# Mutating an antibody Fv against archaeal Alba

Target, the DNA/RNA-binding protein Alba: MSAQPSSIYIGKKPLLNYVLAAMINFNSGVDTVILKARGNMIGKAVDVARMVIERMLNTVKIEDIKIDSEFIEQEGGGKRRVSTIEITLKHELA

Starting Fv, numbered sequentially along each chain: VH: QVQLQESGPGLVKPSETLSLTCTVSGGSLSNALWSWVRQPPGKGLEWIGYINFIGRTSYNPSLKSRLTISVDMSKSQFSLTLSSATAADTAVYYCARQDLSGGTFFLDYWGQGTLVTVSS VL: DIVMTQSPLSLPVTPGEPASISCRSSQSLVVFFGLNLLAWYLQKPGQSPQLLIYLVSDRFSGVPDRFSGSGSGTDFTLKISRVEAEDVGVYYCMQAAQGPYTFGQGTRLEIK

This is the structural model for those sequences.
Amino acid sequence: MSAQPSSIYIGKKPLLNYVLAAMINFNSGVDTVILKARGNMIGKAVDVARMVIERMLNTVKIEDIKIDSEFIEQEGGGKRRVSTIEITLKHELA
Amino acid sequence: QVQLQESGPGLVKPSETLSLTCTVSGGSLSNALWSWVRQPPGKGLEWIGYINFIGRTSYNPSLKSRLTISVDMSKSQFSLTLSSATAADTAVYYCARQDLSGGTFFLDYWGQGTLVTVSS
Amino acid sequence: DIVMTQSPLSLPVTPGEPASISCRSSQSLVVFFGLNLLAWYLQKPGQSPQLLIYLVSDRFSGVPDRFSGSGSGTDFTLKISRVEAEDVGVYYCMQAAQGPYTFGQGTRLEIK
């Protein structure tokens, strides 16, 4: 039975909150965490990934990066395309 | 919104096994640790242990030898058993969610609690 | 185990006046990057505990801004700027820095 990965949506909270979330997930025994972000949060997601890898002494690696887009509703009507990212982090012990 | 509900027998005989289930609704079991906390009548709170969605546990050492926490993903439930019950195990038992999604990192949603009495 | 010590254990307060509750840990609660894993809970009479403050100073959703938290390392404080009748109950601090998670012994706040 495969475990479903934990997904962390990167938002407005401080950067270190998301780093801590990923690290505690890994320390609890989860082996895969997906960082998800869109628009201006994409750079922050990259920073979270780098800090998690550094702090976990390279026992965590980037397994995959998925870049895409989605439409969001704008104020005043209409839709706007925004970029999205999914960074899959894998905790490897082998 | 996540909701938790404890269920199980309210009366347990000494030396028998105390057994409780927490049903989770309104959210995924991932990105969290699922905890049990107890409170003897008129006393403070004692953390019992947690389980994550893949079944990894952490137990309070004071209870570890008698304690099992398990999870059933298909039913969105996690359970507690405490063997060899004594009067000291009489308490209100709460299940609670510890957030790991970058929100609070603490027990932010609690069940209503259920009293378990260990008595002959 | 990290021991959490609260003071006072009983806190009678006149409505409208401030209240302050101290929590001291036997070890530092600092984890990664200077974050302190300390929270405050209120248990109103007959209810489950409810989260008030997390990560020392952040208010949980729906918690009035008269509640504030401060501190670092081993010394933490919860303040209520103006106590209201609905604030009656037992306040607990809790650490999640190291297992087993532990609570303070509680501070009973009452209106006098």

All structures and binding effects here are computed, not measured.

## Round 1: light p.Asp58Glu

Problem: Light Asp58, in CDR-L2, has no lasting target contact. Would you expect glutamate here to loosen the binder's hold?

Solution: No, the predicted hold tightens, and this variant becomes the reference, on which further mutations are made. Glu58 only grazes target Pro14 and Asn17. The benefit may be indirect: heavy Gly103 gains a backbone hydrogen bond to target Asn17, and light Leu37 meets target Leu20.

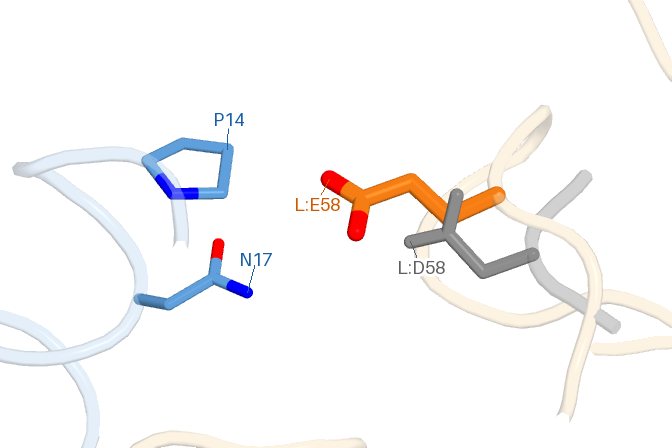
Light p.Asp58Glu, with the old side chain gray, the new one orange, and target Pro14 and Asn17 blue. In every panel, a dashed line is a polar contact in that particular model; the text counts only contacts that most of the models share.

## Round 2: heavy p.Asn31Asp

Problem: Heavy Asn31, in CDR-H1, hydrogen-bonds to the backbone of target Ser7. What is this mutation's expected effect?

Solution: It is expected to diminish binding greatly, so the reference stays. Asp31 merely brushes Ser7. Aspartate lacks asparagine's hydrogen-bond donor, which may be costly in this background.

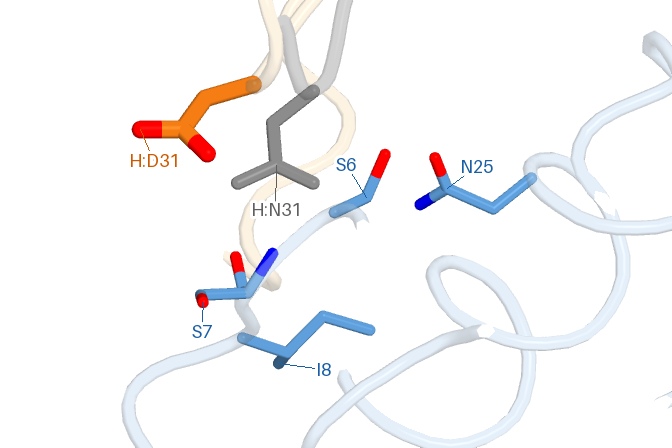
Heavy p.Asn31Asp beside target Ser6, Ser7, Ile8 and Asn25.

## Round 3: light p.Leu35Trp + light p.Glu58Tyr

Problem: Light Leu35, in CDR-L1, rests on target Leu20; light Glu58 grazes target Pro14 and Asn17. Is this variant predicted to be the better binder?

Solution: No, it is predicted worse than the reference. Trp35 spreads over target Leu16, Val19, Leu20, Met23 and Arg55, while Tyr58 finds no steady partner. Light Phe33 loses target Leu16 and Met51, suggesting that the bulky indole displaces its neighbor.

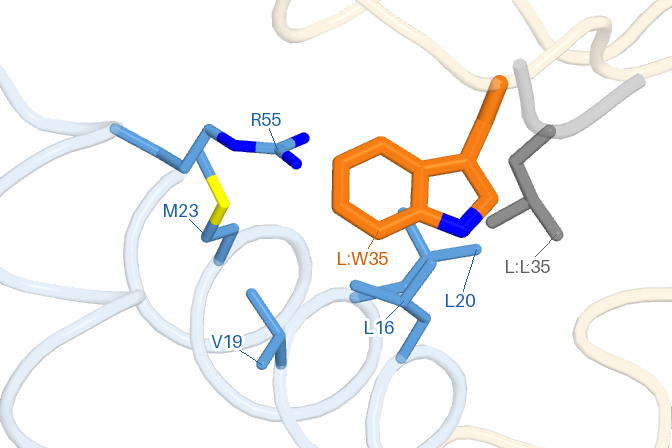
Light p.Leu35Trp with target Leu16, Val19, Leu20, Met23 and Arg55.

## Round 4: heavy p.Leu100Arg + light p.Phe33Tyr

Problem: Heavy Leu100, in CDR-H3, lies against target Ile24 and Asn25, its backbone bonding to the latter. Light Phe33 covers target Leu16, Met51 and Arg55. Would you regret ordering this pair?

Solution: Probably; predicted binding gets much worse. Arg100 adds hydrogen bonds to target Asn25 and Ser28, but Tyr33 retains only Leu16. Burying a charge, losing packing, or both may outweigh the new bonds.

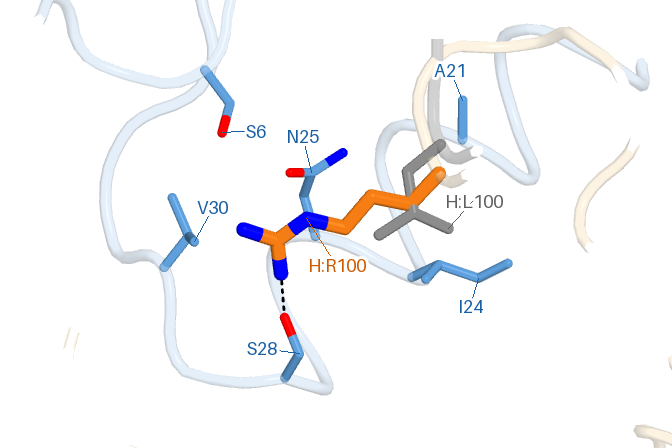
Heavy p.Leu100Arg near target Ile24, Asn25 and Ser28.

## Round 5: heavy p.Phe53Trp + light p.Phe32Ser

Problem: Heavy Phe53, in CDR-H2, touches target Gln4 and Val30; light Phe32 touches target Leu20, Met23 and Arg55. Might this variant bind more poorly?

Solution: Yes, poorer binding is expected. Trp53 trades Gln4 for target Ser6, and Ser32 scarcely reaches Met23. Serine may be too small and polar for this helical patch, though neither mutation is isolated.

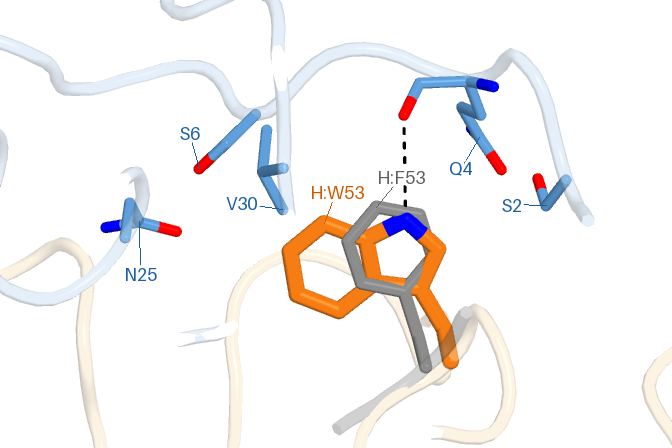
Heavy p.Phe53Trp with target Gln4, Ser6 and Val30.

## Round 6: heavy p.Leu100Phe + light p.Leu55Ile

Problem: Heavy Leu100 contacts target Ile24 and Asn25; light Leu55, in CDR-L2, skims target Asn17 and Leu20. Would you expect these mutations to loosen the hold?

Solution: Yes, the modelled hold loosens sharply. Phe100 adds target Ala21 but loses the backbone bond to Asn25, and Ile55 skims only Asn17. The rigid ring or the branched isoleucine may fit poorly against this helix.

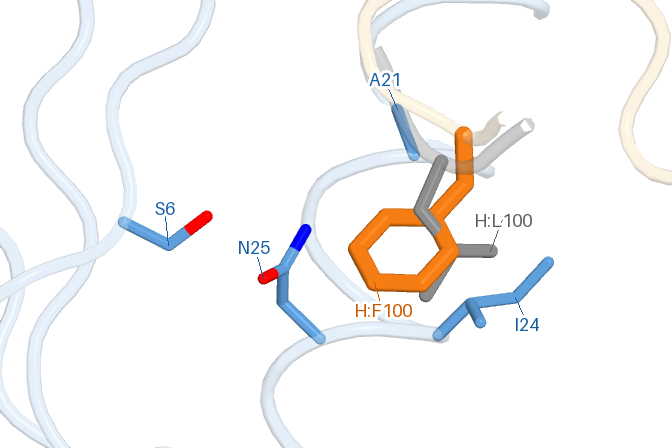
Heavy p.Leu100Phe beside target Ala21, Ile24 and Asn25.

## Round 7: light p.Phe33Asp + light p.Leu37Phe

Problem: In CDR-L1, light Phe33 covers target Leu16, Met51 and Arg55, and light Leu37 meets target Leu20. Briefly, what effect is expected?

Solution: Binding is expected to diminish. Asp33 forms a salt bridge with Arg55 but abandons Met51. Phe37 keeps Leu20, while light Leu35 loses it. The charge pair probably cannot repay the lost hydrophobic contact.

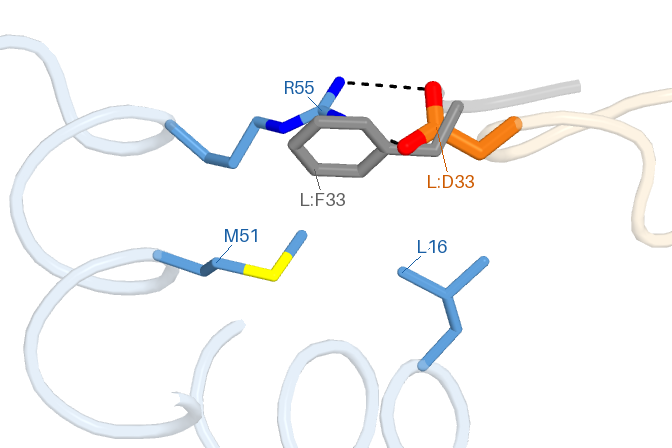
Light p.Phe33Asp with target Leu16, Met51 and Arg55.

## Round 8: heavy p.Gly103Asn + light p.Phe33Trp

Problem: The backbone of heavy Gly103, in CDR-H3, bonds to target Asn17; light Phe33 covers target Leu16, Met51 and Arg55. Is this variant predicted to beat the reference?

Solution: No, it is predicted worse. Asn103 loses the bond and only brushes target Lys13 and Asn17, although heavy Gly102 now bonds to Asn17. Trp33 loses Met51. Added bulk at either site may disturb the fit.

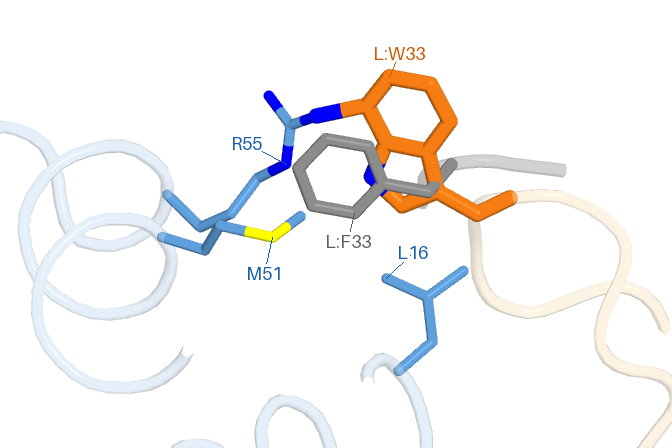
Light p.Phe33Trp with target Leu16, Met51 and Arg55.

## Round 9: heavy p.Ser58Asn + heavy p.Phe105Val

Problem: Heavy Ser58, in CDR-H2, has no lasting target contact; heavy Phe105, in CDR-H3, sits on target Leu20 and Ile24. Would you regret ordering this pair?

Solution: No, predicted binding improves, and both mutations join the reference. Asn58 remains unengaged, while Val105 keeps both contacts and adds target Ala21. Heavy Ser101 meets target Tyr9, although heavy Leu100 loses its backbone bond. Compact valine may seat the loop better, but its contribution is not isolated.

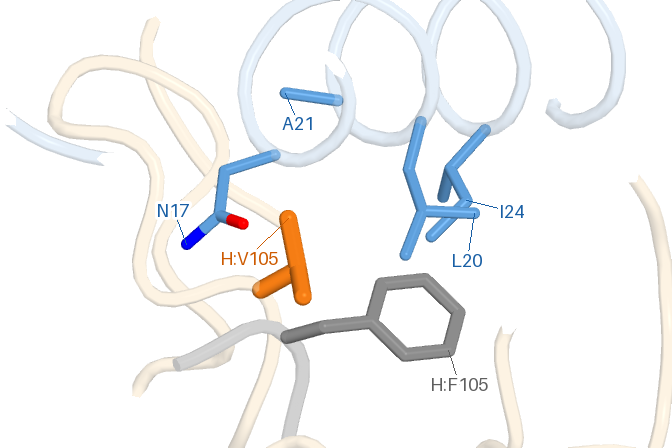
Heavy p.Phe105Val with target Asn17, Leu20, Ala21 and Ile24.

## Round 10: heavy p.Asn31Asp + light p.Phe32Val

Problem: Heavy Asn31 bonds to the backbone of target Ser7; light Phe32 touches target Leu20, Met23 and Arg55. Might this variant bind more poorly?

Solution: No, it is predicted to bind better and becomes the reference. Val32 keeps Met23 and Arg55, while Asp31 again loses its bond. Valine or the changed background may offset that loss; the contacts do not explain the reversal from round 2.

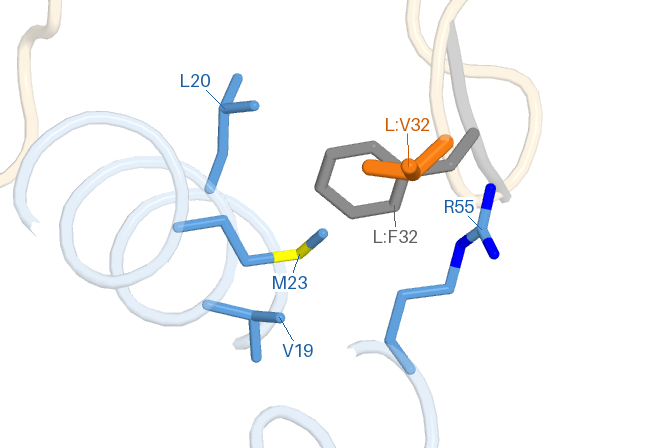
Light p.Phe32Val with target Val19, Leu20, Met23 and Arg55.

## Round 11: heavy p.Ser101Arg + light p.Phe33Tyr

Problem: Heavy Ser101 leans on target Tyr9, bonding backbone to backbone. Light Phe33 now covers target Leu16, Val19, Met51 and Arg55. Would you expect this pair to loosen the hold?

Solution: No, the predicted hold is essentially unchanged, and the reference stays. Arg101 preserves both Tyr9 interactions, plausibly because a backbone bond needs no particular side chain. Tyr33 loses only Val19.

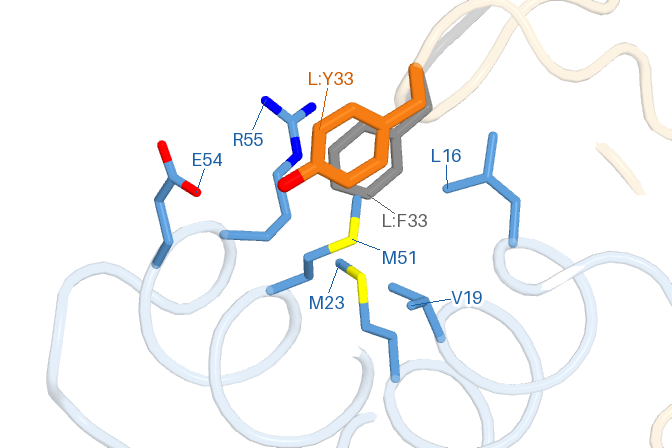
Light p.Phe33Tyr near target Leu16, Val19, Met51 and Arg55.

## Round 12: heavy p.Tyr50Asp

Problem: Heavy Tyr50, in CDR-H2, just reaches target Ser28. What is aspartate's expected effect on binding?

Solution: Little or none is expected, so the reference keeps tyrosine. Asp50 makes no steady contact, and heavy Ile54 picks up target Gly29. Position 50 seems peripheral.

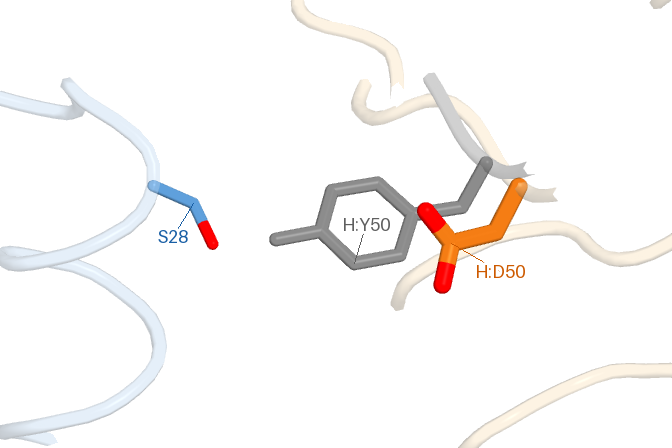
Heavy p.Tyr50Asp near target Ser28.

## Round 13: heavy p.Asp99Gln + light p.Leu55Trp

Problem: Heavy Asp99, in CDR-H3, grazes target Lys13; light Leu55 skims target Asn17 and Leu20. Is this variant predicted to bind better?

Solution: No, it is predicted worse. Trp55 presses against Asn17 and Leu20, but Gln99 disengages and heavy Gly103 loses its Asn17 bond. Crowding, or removing a negative charge near Lys13, could be responsible.

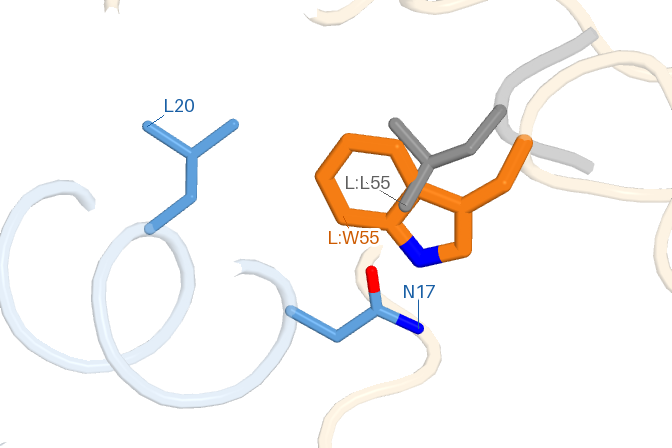
Light p.Leu55Trp with target Asn17 and Leu20.

## Round 14: heavy p.Phe53Trp + heavy p.Gly103Tyr

Problem: Heavy Phe53 now rests on target Pro5 and Val30; heavy Gly103 bonds to target Asn17. Would you regret ordering this variant?

Solution: Probably; computed binding is far worse. Trp53 exchanges Pro5 for target Ser6. Tyr103 keeps the backbone bond and reaches target Lys13, but heavy Ser101 loses both interactions with target Tyr9, suggesting that CDR-H3 shifts.

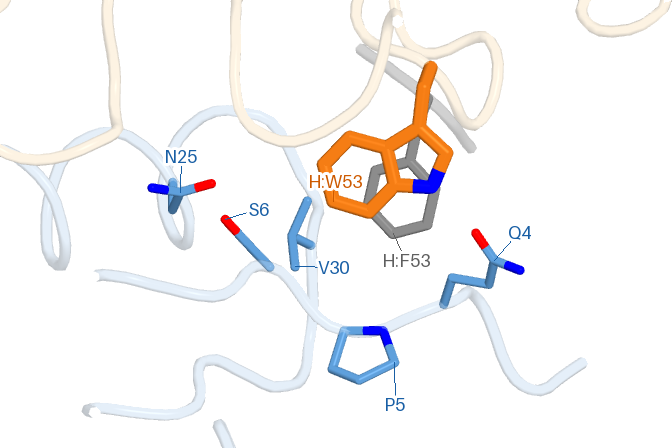
Heavy p.Phe53Trp near target Pro5, Ser6 and Val30.

## Round 15: heavy p.Gly103Met

Problem: Heavy Gly103 holds target Asn17 through its backbone. Might the methionine variant bind more poorly?

Solution: Yes, much poorer binding is expected. Met103 lies against target Lys13, but the Asn17 bond disappears, as do bonds from heavy Gly102 and Thr104 to Lys13. Glycine probably permits a loop shape that side chains disrupt.

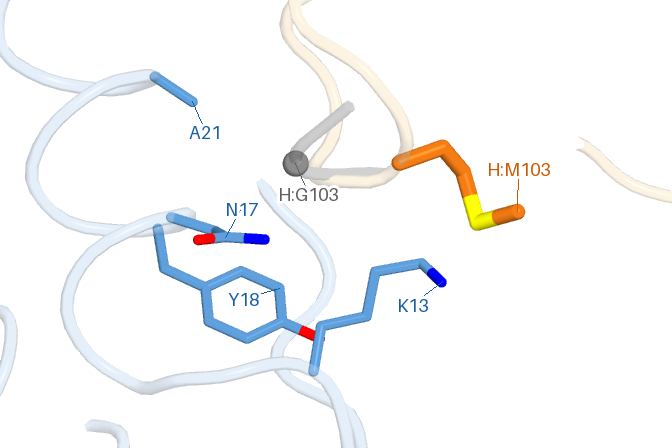
Heavy p.Gly103Met with target Lys13, Asn17, Tyr18 and Ala21.

## What the predictions favor

The best design is the round 10 reference: VH: QVQLQESGPGLVKPSETLSLTCTVSGGSLSDALWSWVRQPPGKGLEWIGYINFIGRTNYNPSLKSRLTISVDMSKSQFSLTLSSATAADTAVYYCARQDLSGGTVFLDYWGQGTLVTVSS VL: DIVMTQSPLSLPVTPGEPASISCRSSQSLVVVFGLNLLAWYLQKPGQSPQLLIYLVSERFSGVPDRFSGSGSGTDFTLKISRVEAEDVGVYYCMQAAQGPYTFGQGTRLEIK

It carries heavy p.Asn31Asp + p.Ser58Asn + p.Phe105Val and light p.Phe32Val + p.Asp58Glu, and is predicted to bind far better than the starting Fv.

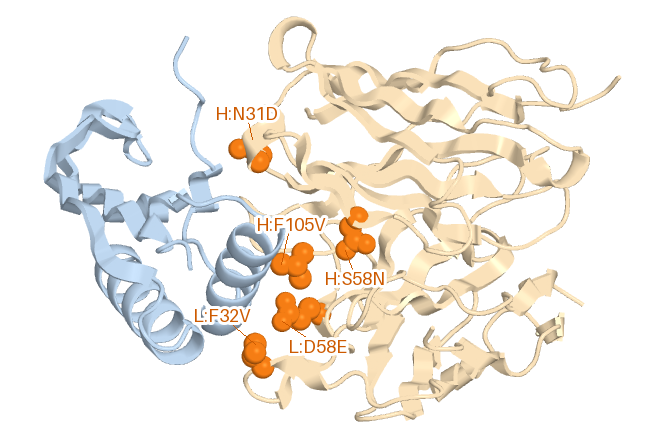
The final complex, with the target pale blue, the binder pale orange and mutated side chains as orange spheres.

The predictions favor moderately sized hydrophobic side chains along the target's Leu16 to Ile24 helical face: heavy Leu100 and Val105, and light Val32, Leu35 and Leu37. Light position 33 suits a single aromatic ring reaching target Met51 and Arg55, while heavy Phe53 and Ile54 cover target Val30.

Hydrogen bonds frame this patch. Heavy residues 101 to 104 engage target Tyr9, Lys13 and Asn17, largely through backbone, with glycine favored at 103. Heavy Asn52 bonds to target Ser28, and light Glu58 to target Asn17.

The predictions argue most directly against a side chain at heavy 103. Paired mutations also caution against extra bulk at heavy 53 and 100 or light 35 and 55, and against small polar residues at light 32 and 33. A new contact that displaces existing ones often leaves predicted binding weaker.